# Supplementary Note: An Antibody Fv Against a DUF3151 Domain-Containing Protein

The target is a bacterial DUF3151 domain-containing protein.

Target sequence: MAKDPSDVSAPDQENAGEGVVLADSSVISALSAQGREHFNDVAKDHLNSPLVWALLAEGALLTGSESSDMAAYSYASTGVFLGRQLLEEAGWEPGDTLLWQHLPNQGLIRAMRARAQAARRLGAEEESTQLWADLEELCPDLPQ

Starting Fv, heavy chain (HC) and light chain (LC), each numbered sequentially: VH: EVQLQQSGAELVKAGASVKLSCPASGLTSTNPYMHWVKQRPEQGLEWIGRINMESGDTKFDPKFQGKATITADTSSNTAYLQLSSLTSEDTAVYYCARKARNVFAYWGQGTTLTVSS VL: DIQMTQSSSSFSVSLGDRVTITCKATEDIYKQLAWYQQKPGSAPRLLISGASTLQTGVPSRFSGSGSGKDYTLSITSLQTEDVATYYCQQALMNPSTFGGGTKLEIK

The two are predicted to dock like this:
């Protein structure tokens, strides 16, 4: 049985600090300092960042061709791989949440979403469905 | 409900080994982790390590590698902490604990280990 | 590793006092901080998570606050049952690390 007896008393709002926060903040600072037009330069210095790969995947999804959907899947899969390593480093255990409101978490969350989207376009329906289920459990405050 | 019922106090000679147990109820396949924490009066609380009780995978604070071994028996839902080559530095209370939302929400009552020379 | 420091190891206090215990992290922990109460012979008890969320069954005289690197636990009318040692813990990342503890003693 479950979780912390306090689960029913833990609010979702002011206690937004109840989740895990990933170590993916340096790329956010770099993008803010240099601007989006310098993304390629920032990305080269942050190849281990899930957010870098999530952004590449999202861009490829906007293109919408078969080849760009394959690229999106590959980029997103790289972001997911790196983000799961950061989860382990952060002490994440099954049942813990990864809240969207913490900007450093958005890299892994967006990579998972992009991978689910790419997988569906490519016909991998079971993978896509599982990724969405995992994401909903992991990130309960994900925007619609 | 989660209950962690630790084994009783131990008095052990220096150089020997000891195995402490933490039978648990309420753990599920959704979070199979069990943690061990050491407490000496002057050192406060120190995380030793954790085990995934289903897979057996462990992780340790580097200072306890070589000193501590954590194992589990899934059939009895019990975690074990084994300490080897005991010295006076190992005299402490040892807790098993379970996290919820990255804090230790559930604690065993502790097992006092006294290492005699 | 993120180190946690509680600057006072003990306080001498009187019943009815307002008591404030501080905890400082070596880097921003984004309010990922817990407070535990431990009485002699007992395991630690979680009082507060997320820097300010009281756990069920914790008296309302306890409160937590803080952000960034600096956090506090307050007791606003000390009772005899509050005489204990209080630990903070960062809940941001592995390894989980604790402050050294602050013991309350009655004058």
């Amino acid at each position: 049985m479950a979780k912390d007896p306090s689960d029913v008393s833990a609010p979702d709002q002011e206690n937004a600090g109840e989740g895990v926060v990933l170590a993916d903040s340096s790329v956010i600072s770099a993008l803010s300092a240099q601007g989006r037009e310098h993304f390629n330069d920032v990305a080269k210095d942050h190849l281990n960042s899930p957010l870098v790969w999530a952004l590449l995947a999202e861009g490829a999804l906007l293109t919408g061709s078969e080849s760009s959907d394959m690229a999106a899947y590959s980029y997103a899969s790289t972001g997911v791989f790196l983000g799961r390593q950061l989860l382990e480093e952060a002490g994440w255990e099954p049942g813990d949440t990864l809240l969207w409101q913490h900007l450093p978490n958005q890299g892994l969350i967006r990579a998972m979403r992009a991978r689910a989207q790419a997988a569906r376009r490519l016909g991998a329906e079971e993978e896509s469905t599982q990724l969405w289920a995992d994401l909903e459990e992991l990130c309960p405050d994900l925007p619609q | 409900e989660v209950q962690l019922q630790q084994s009783g106090a131990e008095l052990v000679k220096a150089g020997a080994s000891v195995k402490l147990s933490c039978p648990a109820s309420g753990l599920t396949s959704t979070n199979p982790y069990m943690h061990w924490v050491k407490q000496r009066p002057e050192q406060g609380l120190e995380w030793i390590g954790r085990i995934n009780m289903e897979s057996g995978d462990t992780k340790f604070d580097p200072k306890f590698q070589g000193k501590a071994t954590i194992t589990a028996d899934t059939s009895s839902n019990t975690a074990y902490l084994q300490l080897s080559s005991l010295t006076s530095e190992d005299t402490a209370v040892y807790y098993c604990a379970r996290k919820a939302r990255n804090v230790f929400a559930y604690w065993g009552q502790g097992t006092t280990l006294t290492v005699s020379s | 590793d993120i180190q946690m420091t509680q600057s006072s190891s003990s306080f001498s206090v009187s019943l009815g006092d307002r008591v404030t215990i501080t905890c400082k992290a070596t880097e921003d922990i984004y309010k990922q901080l817990a407070w535990y109460q431990q009485k002699p012979g007992s395991a630690p008890r979680l009082l507060i998570s997320g820097a300010s969320t009281l756990q069920t069954g914790v008296p309302s005289r306890f409160s937590g606050s803080g952000s960034g690197k600096d956090y506090t636990l307050s007791i606003t009318s000390l009772q005899t049952e509050d005489v204990a040692t209080y630990y903070c813990q960062q809940a941001l990342m592995n390894p989980s690390t604790f402050g050294g503890g602050t013991k309350l003693e009655i004058k």

All structures and outcomes here are computed: each effect is a structure prediction model's judgment of the interface, and no experiment has confirmed any of them.

## The light chain around target V21

Trial 1 makes two mutations in the starting design, LC Q32N in CDR-L1 and LC T53Y in CDR-L2. The pair ranks about level with the template, which stays in place. Q32 lies against target V21, whereas N32 hydrogen-bonds to the backbone of target G19. T53 makes only slight contact with the target; Y53 rests on N15 and A16 and hydrogen-bonds to the backbone of A16. The pose shifts, and the backbone of HC N102 gains a hydrogen bond to D96. Losing the contact with V21 may offset these gains.

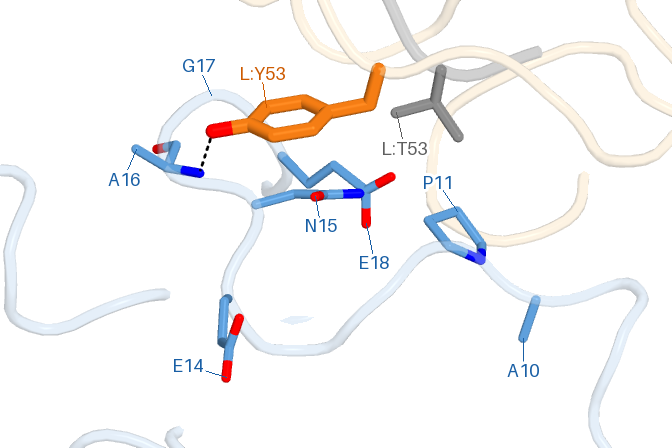
Close-up of LC T53Y, with the old side chain in gray, the new one in orange and target residues, including N15, A16 and E18, in blue. Dashes in these pictures mark polar contacts in a single prediction; the text goes by what most predictions agree on, which may be fewer bonds.

Trial 2 returns to the starting design and combines HC Y106L in CDR-H3 with LC L92E in CDR-L3. It is predicted to bind far worse, so the template is unchanged. HC Y106 has no lasting contact with the target, while LC L92 sits against V21. The variant's placement is too uncertain to read new contacts. A charged glutamate is probably a poor partner for hydrophobic V21, though the trial cannot separate the two mutations.

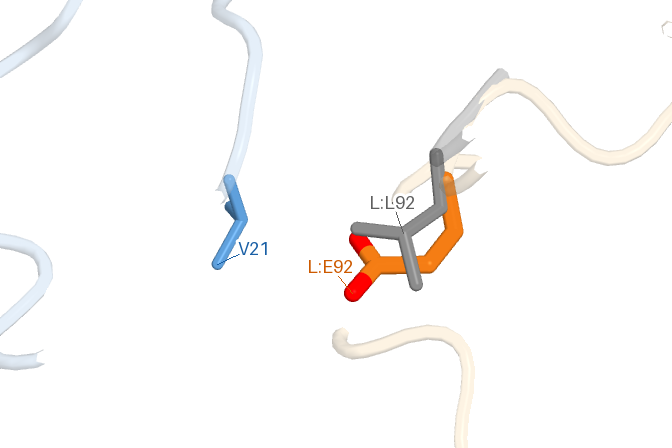
Close-up of LC L92E beside target V21, with the variant laid onto the earlier design's pose.

Trial 3 tests LC L92Y alone, again on the starting design. This single mutation is predicted to strengthen binding greatly and becomes the new template. L92 touches V21 only; Y92 covers both V21 and A23. The pose shifts, and the salt bridge between HC R50 and target E93 disappears. The larger aromatic side chain likely suits this small hydrophobic patch well enough to outweigh that loss.

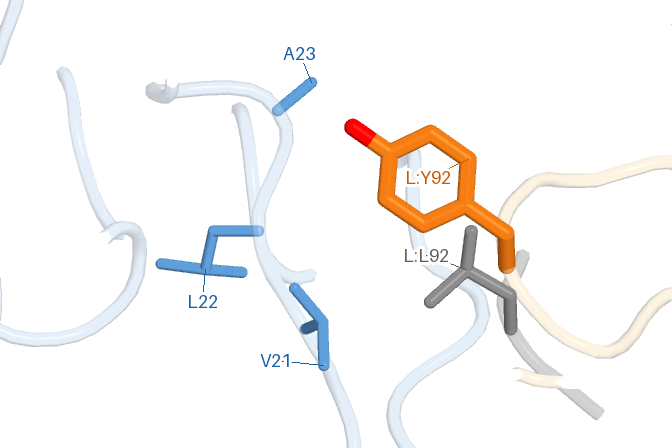
Close-up of LC L92Y with target residues V21, L22 and A23.

Trial 4 pairs HC Y33H in CDR-H1 with LC Y92W. Binding is predicted to be far weaker, and the template carrying Y92 is kept. In that template, HC Y33 rests against target E93 and P94, and LC Y92 against V21 and A23. No trustworthy pose emerges for the variant, so its contacts cannot explain the drop. Tryptophan is aromatic too, but its greater bulk may not fit here; the loss of Y33 could matter equally.

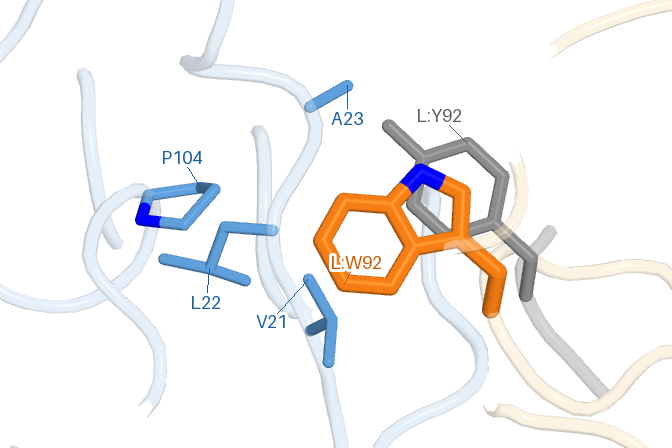
Close-up of LC Y92W with target residues V21, L22, A23 and P104, the variant laid onto the earlier design's pose.

## CDR-H3 and the outer light-chain loops

Trial 5 changes one CDR-H3 residue, HC N102Y. The variant ranks worse than the template, which remains. N102 has only light contact with target V20, A90, G91 and D96, whereas Y102 lies against E18 and G19. The pose shifts as well. The new contacts evidently do not compensate, perhaps because the much larger tyrosine disturbs the fit around it.

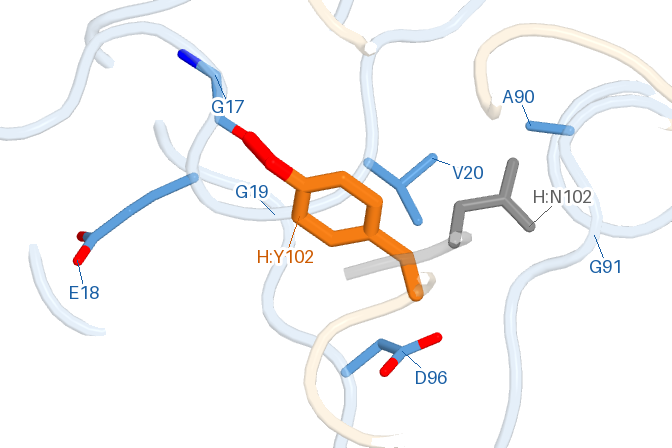
Close-up of HC N102Y with target residues including E18, G19, G91 and D96.

Trial 6 joins LC T53Y with LC N94G in CDR-L3. The pair is predicted to weaken binding severely and is not carried forward. In the template, T53 touches target E18 and hydrogen-bonds to it; Y53 merely grazes A16 and G17. Residue 94 keeps its backbone-to-backbone hydrogen bond with E89 after the change to glycine. These contacts only partly account for so large a drop, although glycine's extra flexibility may add to it.

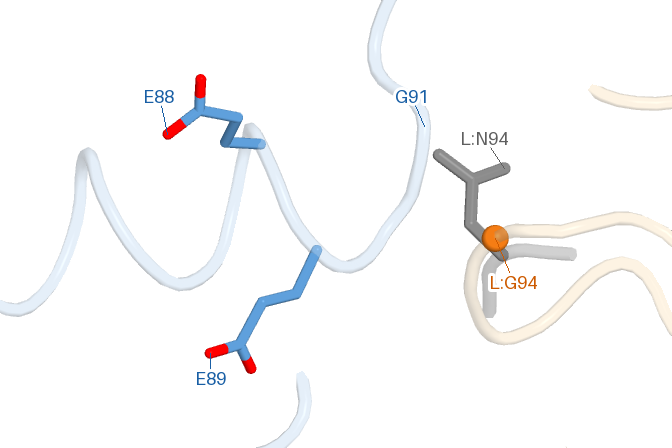
Close-up of LC N94G with target residues E88, E89 and G91.

Trial 7 combines the same LC T53Y and LC N94G with HC N31T in CDR-H1. It also ranks far worse, leaving the template as it is. HC N31 hydrogen-bonds to target E93 in the template, but the variant has no dependable pose in which to see what T31 does. Since the light-chain pair already fares far worse without N31T, the effect of threonine cannot be judged here.

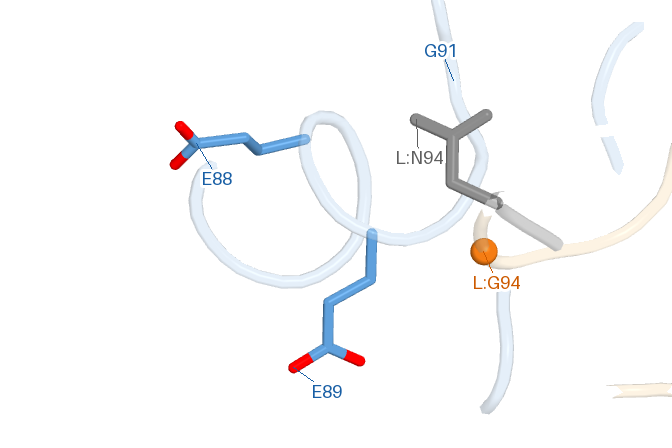
Close-up of LC N94G with target residues E88, E89 and G91, the variant laid onto the earlier design's pose.

## CDR-H1, CDR-L1 and their neighbors

Trial 8 makes the single mutation HC N31D. Binding is predicted to be far worse, and N31 stays in the template. The asparagine's hydrogen bond to target E93 gives way to an aspartate lying against that same glutamate. Repulsion between the two negative charges is the likely problem. The salt bridge from HC R101 to target E18 is lost too.

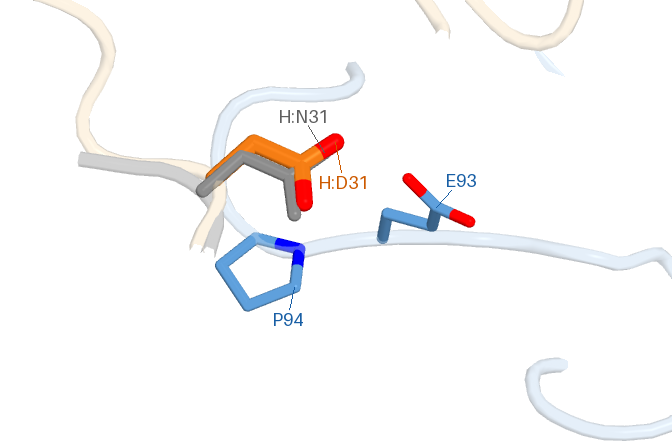
Close-up of HC N31D with target residues E93 and P94, the old binder laid onto the new pose.

Trial 9 brings together LC Y30F in CDR-L1 and LC Y92T in CDR-L3. The result ranks far worse, so both tyrosines remain in the template. Y30 contacts target V21 and S25 and hydrogen-bonds to S25; F30 keeps only V21. T92 has just faint contact with V21 and A90, where Y92 covers V21 and A23. HC R50 regains its salt bridge with E93, yet this does not rescue the design. Threonine is probably too small to replace the aromatic ring, but F30 may share the blame.

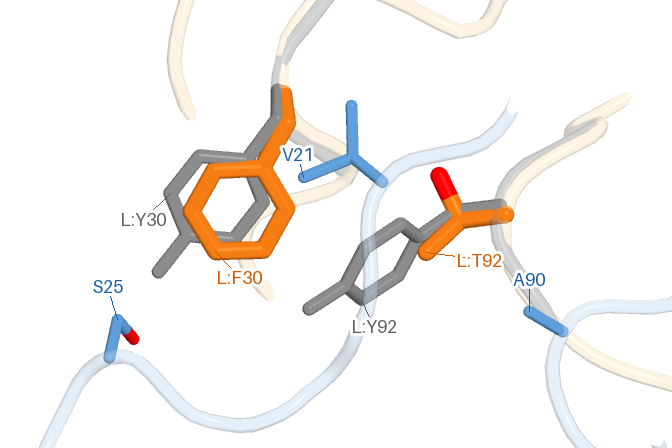
Close-up of LC Y30F and LC Y92T with target residues V21, S25 and A90, the old binder laid onto the new pose.

Trial 10 introduces two arginines, HC A100R in CDR-H3 and LC Q32R in CDR-L1. Together they are predicted to bind better and form the new template. Neither A100 nor R100 holds a steady contact. Q32 touches V21, while R32 reaches G17 and V21 and hydrogen-bonds to the backbones of E18 and G19. HC N102 gains contact with G91, but HC R101 loses its salt bridge with E18, and LC Y30 loses its contact with V21 and its hydrogen bond to S25. The long, polar R32 plausibly helps, although it is not tested alone.

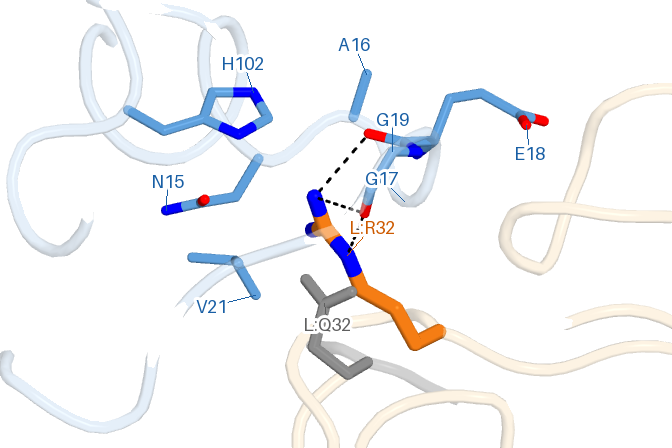
Close-up of LC Q32R with target residues including G17, E18, G19 and V21.

Trial 11 adds HC H35Y in CDR-H1 and LC Y30W in CDR-L1 to that template. The pair is predicted to weaken binding greatly and is dropped. H35 hydrogen-bonds to target E93; Y35 bonds instead to the backbone of E89. Y30 has slight contact with G17 and S25, whereas W30 lies against H102. The pose shifts: HC P32 leaves P94, HC Y33 moves from E93 and P94 to E88 and E89, and HC R50 gains a salt bridge with E89. Added bulk may be what displaces CDR-H1 from E93 and P94.

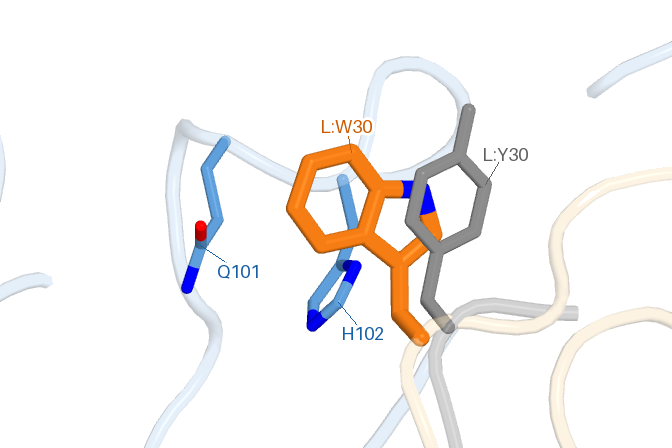
Close-up of LC Y30W with target residues Q101 and H102, the old binder laid onto the new pose.

## Around target D96, and E93 again

Trial 12 changes HC R101L in CDR-H3. It ranks about the same, and the template keeps R101. The arginine only brushes target G19 and D96; L101 sits firmly against both, and its backbone hydrogen-bonds to D96. LC T53 also gains contact with E18. Leucine's better packing may be offset by the loss of a positive charge near acidic D96.

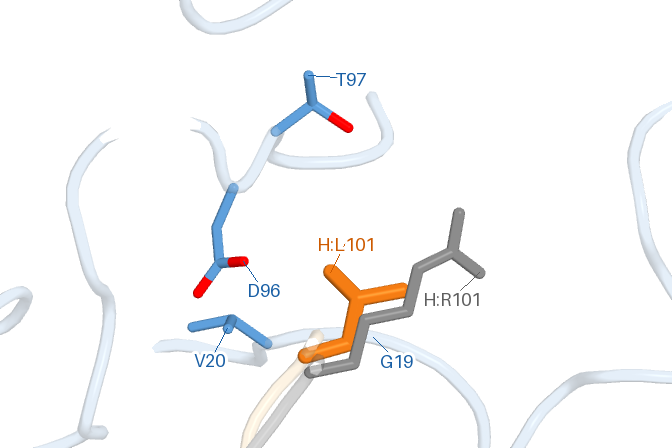
Close-up of HC R101L with target residues G19, V20, D96 and T97.

Trial 13 makes three mutations: HC Y33P in CDR-H1, HC R50G in CDR-H2 and LC S49Q in the framework. The variant is predicted to bind far worse and is set aside. In the template, Y33 covers E93 and P94, R50 has slight contact with E88, and S49 hydrogen-bonds to E18. The variant's pose is unreliable, so no replacement contacts can be read. Proline lacks tyrosine's aromatic ring, a plausible cost, but the three effects stay entangled.

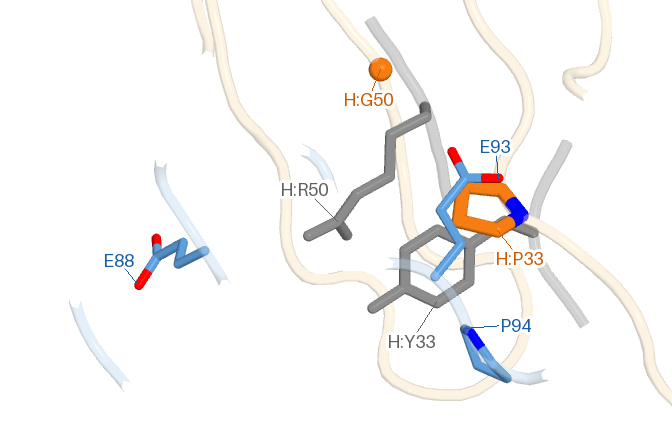
Close-up of HC Y33P and HC R50G with target residues E88, E93 and P94.

Trial 14 combines HC R101N, LC T53Y and LC N94A. The trio ranks better and replaces the template. N101 lies against G19 and D96, with a backbone hydrogen bond to D96 and a side-chain one to the backbone of T97. Y53 trades T53's hydrogen bond to E18 for contact with A16 and G17. A94 loses the side-chain bond to the backbone of E88 but keeps the backbone pairing with E89. LC Y30 gains contact with S25 and LC Y92 with A23, while HC N102 loses G91 and LC R32 loses G17. The small, polar N101 may suit this site, but no mutation can be credited alone.

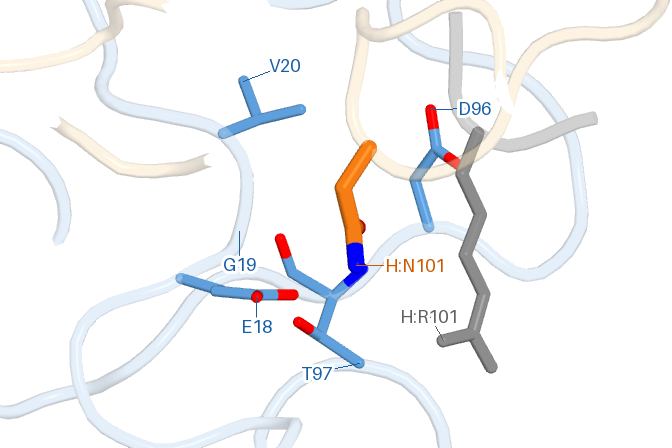
Close-up of HC R101N with target residues E18, G19, V20, D96 and T97.

The template from trial 14 is the best design overall, predicted to bind far better than the starting Fv.

Final Fv, HC and LC: VH: EVQLQQSGAELVKAGASVKLSCPASGLTSTNPYMHWVKQRPEQGLEWIGRINMESGDTKFDPKFQGKATITADTSSNTAYLQLSSLTSEDTAVYYCARKRNNVFAYWGQGTTLTVSS VL: DIQMTQSSSSFSVSLGDRVTITCKATEDIYKRLAWYQQKPGSAPRLLISGASYLQTGVPSRFSGSGSGKDYTLSITSLQTEDVATYYCQQAYMAPSTFGGGTKLEIK

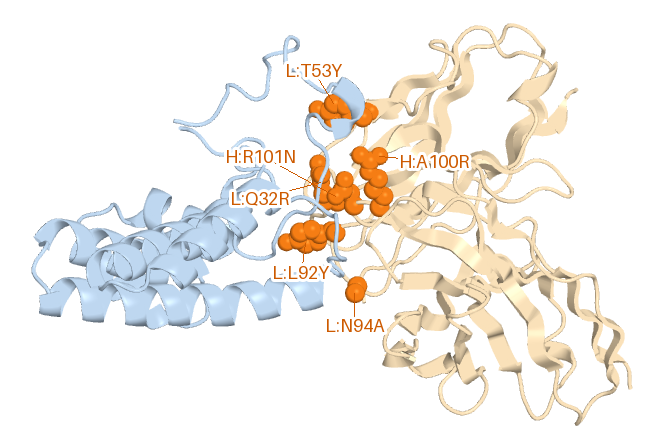
The whole final complex, with the target in pale blue, the binder in pale orange and the side chains that differ from the start as orange spheres.

## What this target wants from a binder

The predictions favor a tyrosine at LC 92, against target V21 and A23. This is the clearest lesson, because L92Y is tested alone. Glutamate, tryptophan and threonine there all appear in much weaker designs, though always with a second mutation.

Around target E93 and P94, the predictions favor keeping HC N31, Y33 and H35. Negative charge at position 31 is best avoided, as N31D shows by itself. The case for Y33 and H35 is weaker, since their replacements are tested only in combination.

Near target G17 to G19, a long polar side chain at LC 32 looks favorable: R32 arrives in an improved pair, while N32 comes with no clear change. At HC 101, leucine alone is neutral and asparagine belongs to an improved trio. HC 102 favors asparagine over bulky tyrosine.

At LC 94, alanine is compatible with the best design, while glycine appears only in much weaker ones. LC Y53 depends on its surroundings, with outcomes ranging from far worse to better. Whether any of these designs truly binds remains unknown.